Nanobody substitutions against CheD1

The target is the chemotaxis protein deaminase CheD1 from Bacillota: MKKVIGIGEMAISNNHNDTIKTFALGSCVGITAYSPLQKVGGIIHIALPRPARIEDANKRYCYYATTGVPYFIHQFSRKYGCAENELVIRIFGGANSTRQNDTFNVGKRNLEIIQHILNDLNLKIRYAEIGETVSRTIELEVGSGDINIWHQKMII

The starting nanobody, numbered sequentially along its chain, is: DVQLVESGGGLVQPGGSLRLSCVASGFPVEKHYMGWVRQAPGKGLEWVSDILLYGPIVYADSVKGRFAISRDNAKNTLYLQMNRLKPEDTAVYYCARHSLLALFRGRNGADIAGQGTQVTVSS

Here is the predicted structure of the unmutated complex.
């Protein structure tokens, strides 16, 4: 089945017929994790680096890197029994702002904190297609672990 | 000193309910990964439930829909509400503090656990 996830959502599947897709990775970051050994894979679509308030984290923990990335990885360990050294981690998105002098640069801030969190978990990033001024769509094929990528220029 | 003290176990009939409590000392529960594991007679440790930083909650499939983990940050206490109990839920239940990295490496993950509280489900 095709599973489509939006901003601040995630999906994990061990069904070899499944695909998981997410659209419009501008400043957002898509993180994929795949275990070739267990044939389990997932995507999380991170919007922001950290919550401003704790009640936001409780309701929308997949929106934020600081809550969503640990939660995503926890699922692979607890529900599927994956060890750290068997996960192939790939990241996509975190595009730069098209506006000059944007000090908030959410894309860069997302990438910085995600890389930090993954490093703290001893998870190596095997592939990264990040930054620039493009919007990305990604699709994970659970059976193979393959990722399909589409690009659109961010003109505005 | 850092300490976890479980209570609330006991003997209950199948279909019954129990509420376990775990009082933490020496650290704030809301700043750590907290959870429950159990050990049935003659078996290894089995993960039951975790509550992660900022409150995301995860359950083992065997208890999902029947058990509810929660915490009271003001009382520095973790709870496990257990409903529709079955004989296979009979175990010593341990409250644990753990880290995600330690969990990956050891699958148990606990750096501190309590002494446990016995739950026996029998007619």
């Amino acid at each position: 089945m095709k599973k489509v996830i939006g901003i601040g959502e995630m999906a994990i599947s061990n069904n070899h017929n499944d695909t998981i897709k997410t659209f419009a990775l501008g400043s957002c970051v898509g993180i994929t994790a795949y275990s070739p050994l267990q044939k389990v894979g997932g995507i999380i679509h991170i919007a922001l680096p950290r919550p401003a308030r704790i009640e936001d984290a409780n309701k929308r923990y997949c929106y934020y890197a600081t809550t969503g990335v640990p939660y995503f990885i926890h699922q692979f360990s607890r529900k599927y029994g994956c060890a750290e050294n068997e996960l192939v981690i790939r990241i996509f998105g975190g595009a730069n702002s098209t506006r000059q002098n944007d000090t908030f640069n959410v894309g860069k801030r997302n990438l910085e904190i995600i890389q930090h969190i993954l490093n703290d978990l001893n998870l190596k990033i095997r592939y990264a297609e990040i930054g620039e001024t493009v919007s990305r769509t990604i699709e994970l094929e659970v059976g193979s672990g393959d990722i399909n990528i589409w690009h659109q220029k961010m003109i505005i | 000193d850092v300490q976890l003290v479980e209570s609330g176990g006991g003997l209950v009939q199948p279909g019954g309910s129990l509420r376990l409590s775990c009082v933490a000392s020496g650290f704030p529960v809301e700043k750590h990964y907290m959870g429950w594991v159990r050990q049935a007679p003659g078996k290894g440790l089995e993960w039951v439930s975790d509550i992660l930083l900022y409150g995301p909650i995860v359950y083992a499939d065997s208890v999902k829909g029947r058990f509810a983990i929660s915490r009271d940050n003001a009382k520095n206490t973790l709870y496990l509400q257990m409903n529709r109990l079955k004989p296979e839920d009979t175990a010593v239940y341990y409250c644990a503090r753990h880290s995600l990295l330690a969990l990956f490496r050891g699958r148990n993950g606990a750096d501190i656990a309590g002494q446990g509280t016995q739950v026996t489900v029998s007619s």

All structures and outcomes here are computed predictions, not laboratory measurements.

Q: Would F104L in the nanobody be a gain or a loss for binding?

A: A large predicted gain. F104 lies against target I73, S77, A83, E84, L87 and L123. Leucine keeps I73 and E84 and adds a backbone-to-backbone hydrogen bond with E84, while binder L100 and L101 gain target I73 and L121, respectively. The smaller hydrophobic side chain may let the loop seat better. This mutant becomes the reference.

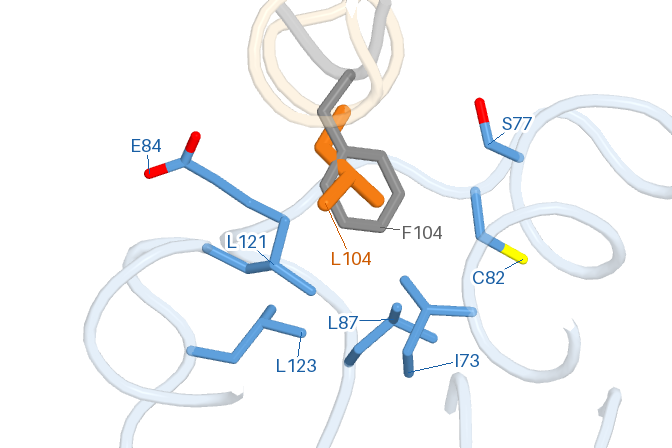
F104L, old side chain gray and new orange, with target residues including I73, E84 and L121 in blue. These views use one predicted model apiece and draw its polar contacts as dashes; the discussion ignores those that don't recur across predictions.

Q: Is L103D likely to hurt the interaction?

A: Yes, it is predicted to hurt badly. L103 rests against target R78, and with aspartate no reliable complex emerges. Although aspartate could pair with arginine, leucine's nonpolar contact probably matters more.

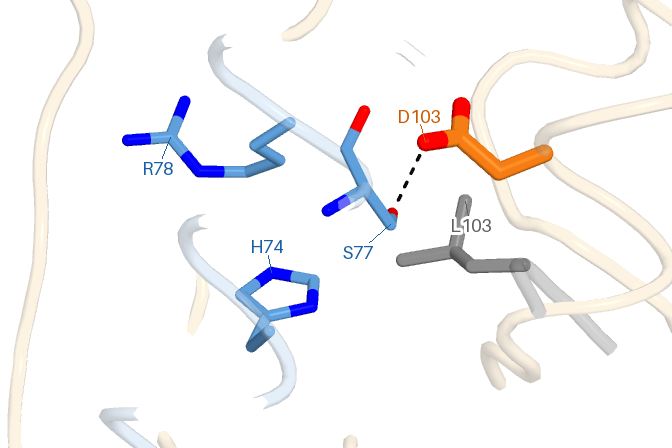
L103D with target H74, S77 and R78.

Q: Is binding diminished in the H98W, L104V, R105K mutant?

A: Yes, greatly, in the prediction. In the reference, H98 grazes target H74 and R78, L104 contacts target I73 and E84, and R105 forms a salt bridge with E84. The mutant cannot be placed with confidence, and no single substitution can be blamed.

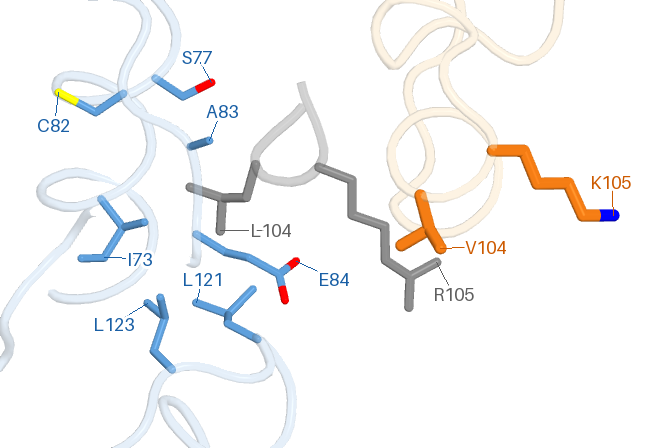
L104V and R105K overlaid on the reference pose, with target residues including I73 and E84.

Q: Would you keep the Y33L, L52F, G109A mutant or drop it?

A: Keep it; predicted binding improves, making it the new reference. F52 touches target Y71 and H74 as leucine did, and may suit those rings better. Residue 33 trades a faint contact with target P70 for one with H74, residue 109 makes no lasting contact, and binder W47 loses H74. The credit cannot be divided among the three.

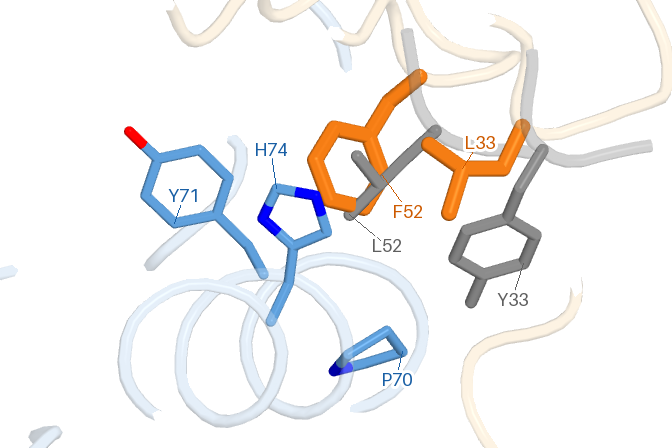
L52F and Y33L with target P70, Y71 and H74.

Q: What's the likely effect of G55A?

A: Likely a large loss in modelled binding. G55 only brushes target N58, whereas alanine meets target Y71. Binder F52 loses Y71 and H74, L33 gains H74, and Y54 trades target T67 for N58. The added methyl seems to shift the loop, so glycine stays.

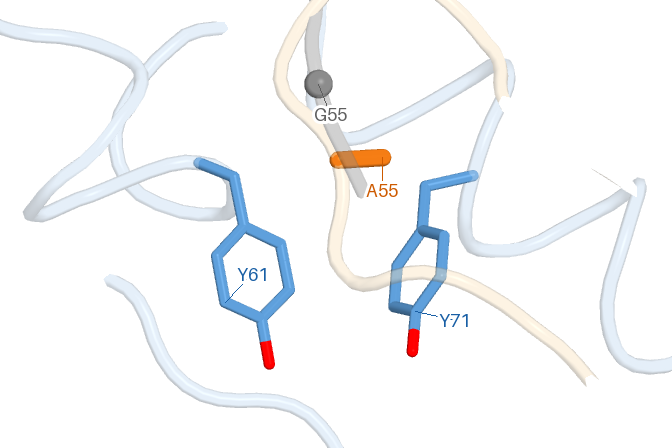
G55A with target Y61 and Y71, the old binder overlaid on the new pose.

Q: Would L101R be a gain or a loss?

A: Neither one, as predicted. Leucine sits against target L121, while arginine only skims D120, L121 and N122, and binder R105 loses its salt bridge to target E84. These contacts appear dispensable here. The reference is unchanged.

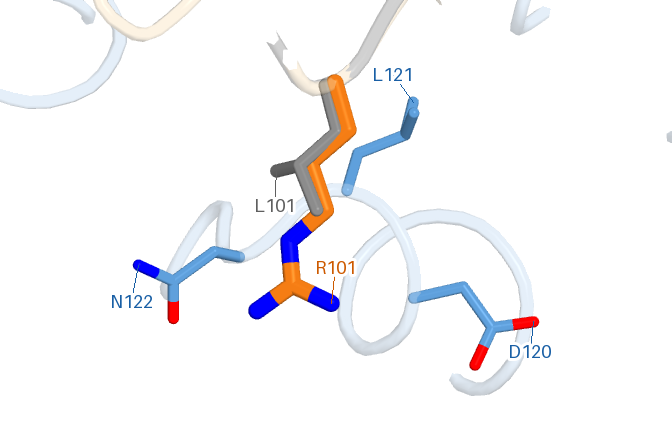
L101R with target D120, L121 and N122.

Q: Could you tell me whether D50W, V58Y and L101E together are likely to hurt?

A: Yes, severe harm is predicted, with no dependable binding mode. D50 had hydrogen-bonded to target H74 and paired with R78, V58 had touched target Y71, H74 and Q75, and L101 had met target L121. Lost charge pairing, crowding by larger rings or an acid near target D120 could each contribute.

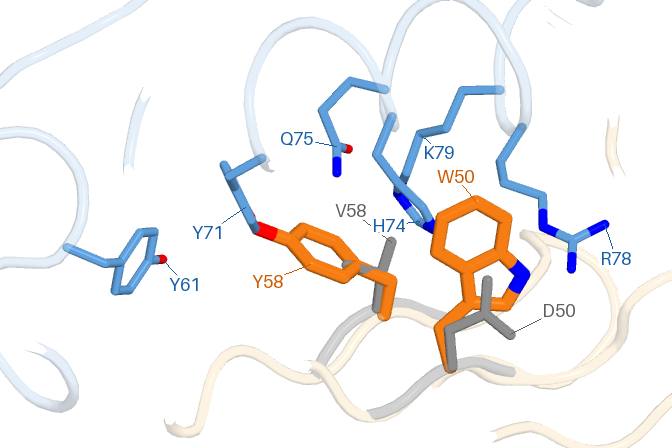
V58Y and D50W overlaid on the reference pose, with target residues including Y71, H74 and R78.

Q: Is binding diminished in the P56V, L101R, R107P mutant?

A: No, predicted binding is about the same. V56 keeps proline's contacts with target Y61 and Y71 and adds N58, R101 retains target L121, and the previously unengaged position 107 bonds through its backbone to target R78. The backbones of binder Y54 and G55 also bond to N58, but L104 loses L121 and R105 its salt bridge. Gains and losses may cancel, and the reference stays.

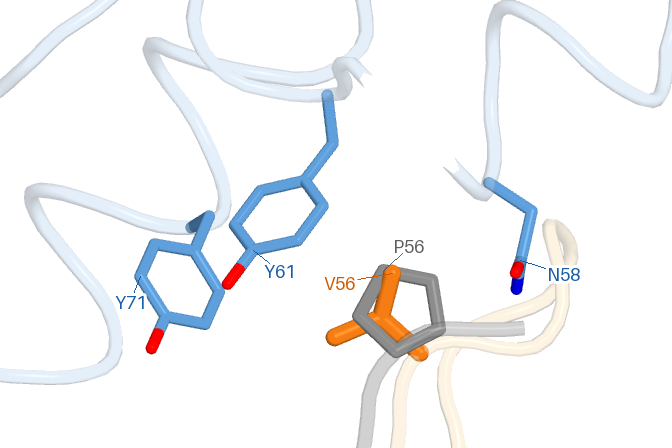
P56V with target N58, Y61 and Y71.

Q: Would you keep E30S or drop it?

A: Either way; computed binding hardly shifts. Neither side chain holds a contact with the target, and the loss of binder L103's backbone hydrogen bond to target S77 has little apparent cost. The reference retains E30.

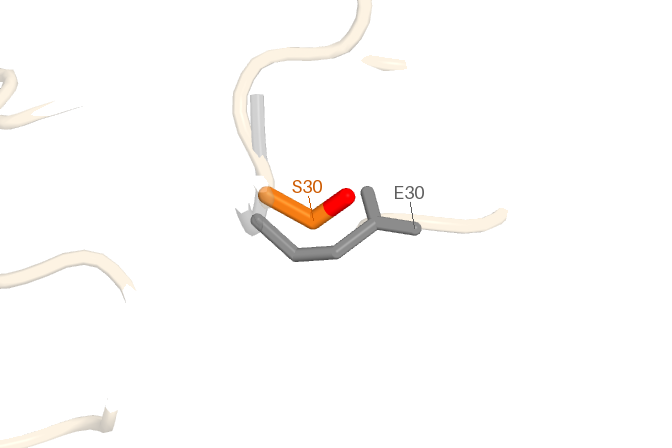
E30S, with no target residue close enough to draw.

Q: What's the likely effect of R107P alone?

A: A large predicted loss. R107 has no stable target contact, and proline merely grazes target R78. Binder G55 gains a backbone bond to target N58, while Y54 and L104 lose target T67 and L121, respectively. Proline may constrain the loop in a way that P56V and L101R offset earlier, though the contacts do not settle this.

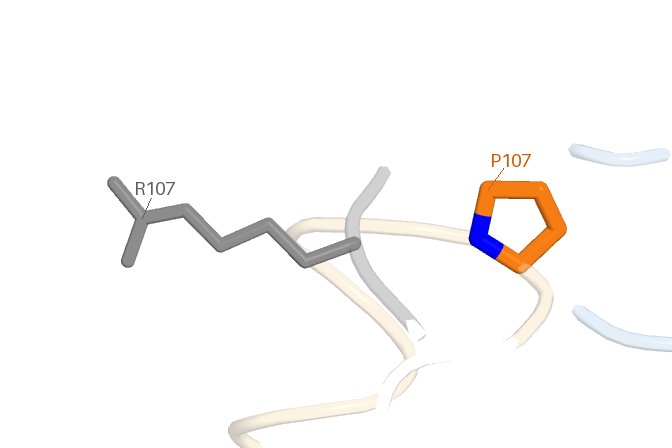
R107P, the old binder overlaid on the new pose, with no target residue close enough to draw.

Q: Would D50H, V58L and H98V together be a gain or a loss?

A: A heavy predicted loss, leaving no trustworthy complex. In the reference, D50 and H98 both make polar bonds to target R78, and V58 lies against target Y71, H74 and Q75. Removing two partners of R78 is a plausible cause, but the substitutions are not separated.

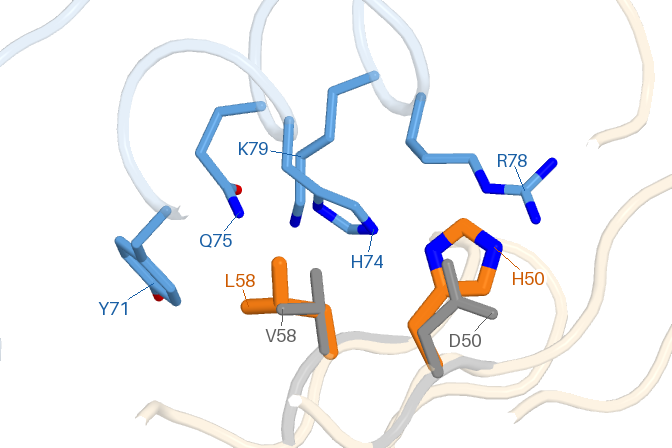
V58L and D50H overlaid on the reference pose, with target residues including H74, Q75 and R78.

Q: Are L33D, F52L and L101R together likely to hurt the interaction?

A: Yes, they are expected to weaken it. Residue 33 loses its faint touch on target H74, residue 52 keeps H74 but loses target Y71, and residue 101 exchanges target L121 for a hydrogen bond to the D120 backbone. Binder V58 also loses Y71, L104 loses L121, and R105 its salt bridge. Since L101R alone is neutral, suspicion falls on the other two.

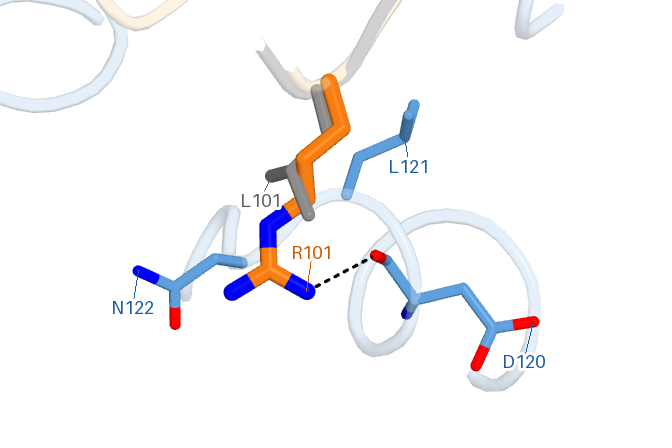
L101R with target D120, L121 and N122.

Q: Is binding diminished in the Y59E mutant?

A: No, it is predicted to stay about level. Tyrosine brushes target K79, while glutamate bonds to it through the backbone, with no salt bridge. Binder F52 and L53 gain contacts with target Y61, and L104 loses target L123. The added contacts bring no clear benefit, so Y59 stays.

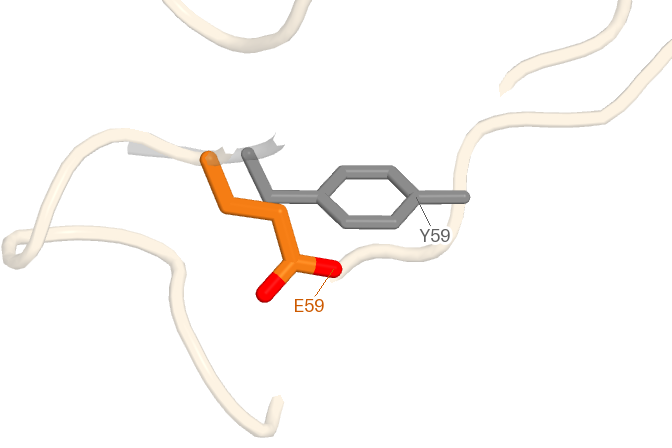
Y59E, with no target residue close enough to draw.

Q: Would you keep F52E or drop it?

A: Drop it; predicted binding suffers greatly. Phenylalanine lies against target Y71 and H74, and the glutamate mutant finds no convincing placement. With leucine and phenylalanine both accommodated, this position seems to need a nonpolar side chain.

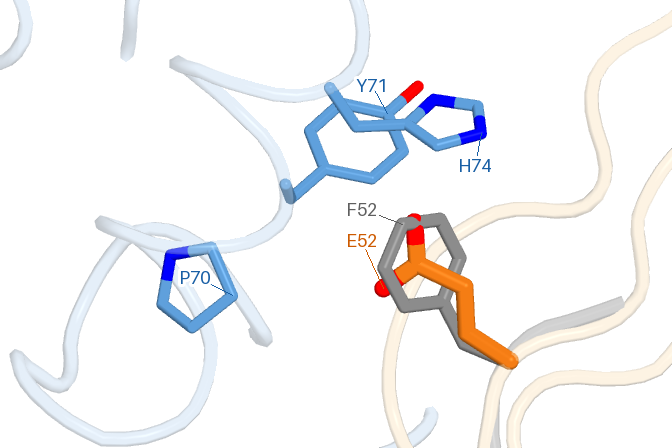
F52E overlaid on the reference pose, with target P70, Y71 and H74.

Q: What's the likely effect of combining D50S, Y59E and R105H?

A: A steep loss in predicted binding, with the docking left uncertain. D50 and R105 had formed salt bridges with target R78 and E84, while Y59 had only skimmed target K79. Y59E alone is neutral and other mutants tolerate losing the R105 bridge, which points to D50S without proving it.

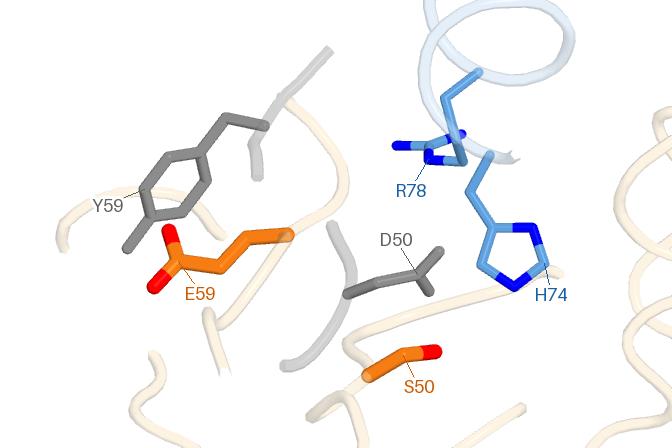
D50S and Y59E with target H74 and R78.

Q: Would Y54R be a gain or a loss?

A: A large predicted loss. Y54 nestles against target A57, Y61 and T67 and hydrogen-bonds to the T67 backbone. Arginine yields no reliable complex, perhaps because a flexible, charged chain cannot reproduce the ring's fit.

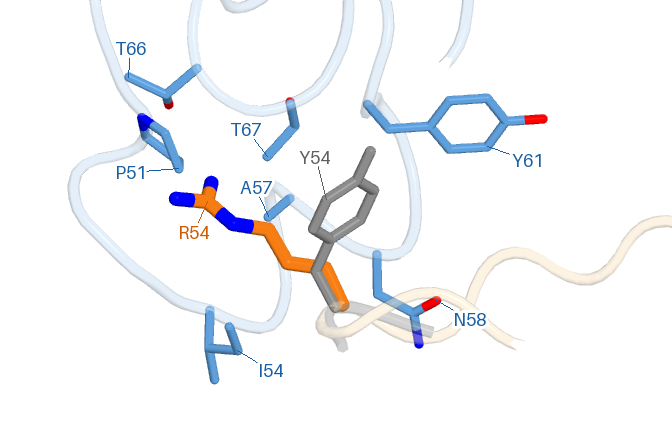
Y54R overlaid on the reference pose, with target residues including A57, Y61 and T67.

The best design carries Y33L, L52F, F104L and G109A, has a confidently modelled interface, and is predicted to bind far better than the start: DVQLVESGGGLVQPGGSLRLSCVASGFPVEKHLMGWVRQAPGKGLEWVSDIFLYGPIVYADSVKGRFAISRDNAKNTLYLQMNRLKPEDTAVYYCARHSLLALLRGRNAADIAGQGTQVTVSS

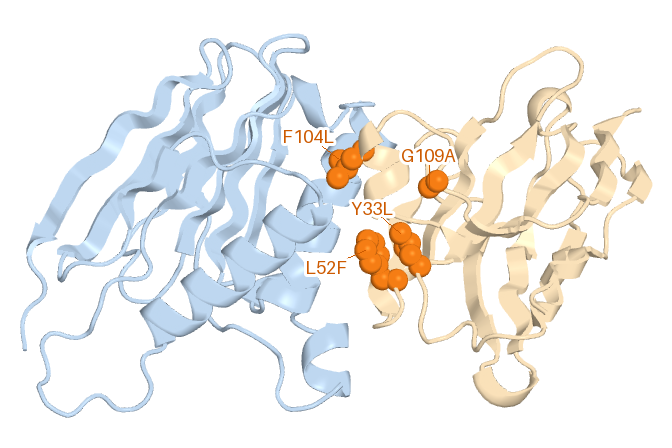
The final complex, target pale blue and binder pale orange, with side chains that differ from the start as orange spheres.

The predictions favor a binder that covers the target's helical face with nonpolar side chains. Aromatic F52 and Y54, along with P56 and V58, cover the region around target Y61, Y71 and H74. Binder L100 and L104 cover the region around target P70, I73 and L121, with leucine much preferred to phenylalanine at 104. Target R78 appears to want both polar partners, binder D50 and H98, and packing from W47 and L103.

The predictions tolerate the binder substitutions E30S, Y59E and L101R, and the loss of the R105 salt bridge. They argue against acids at binder positions 52 and 103, arginine at 54, alanine in place of G55, and R107P on its own. They also favor keeping D50, since every mutant replacing it fares far worse, though always alongside other substitutions.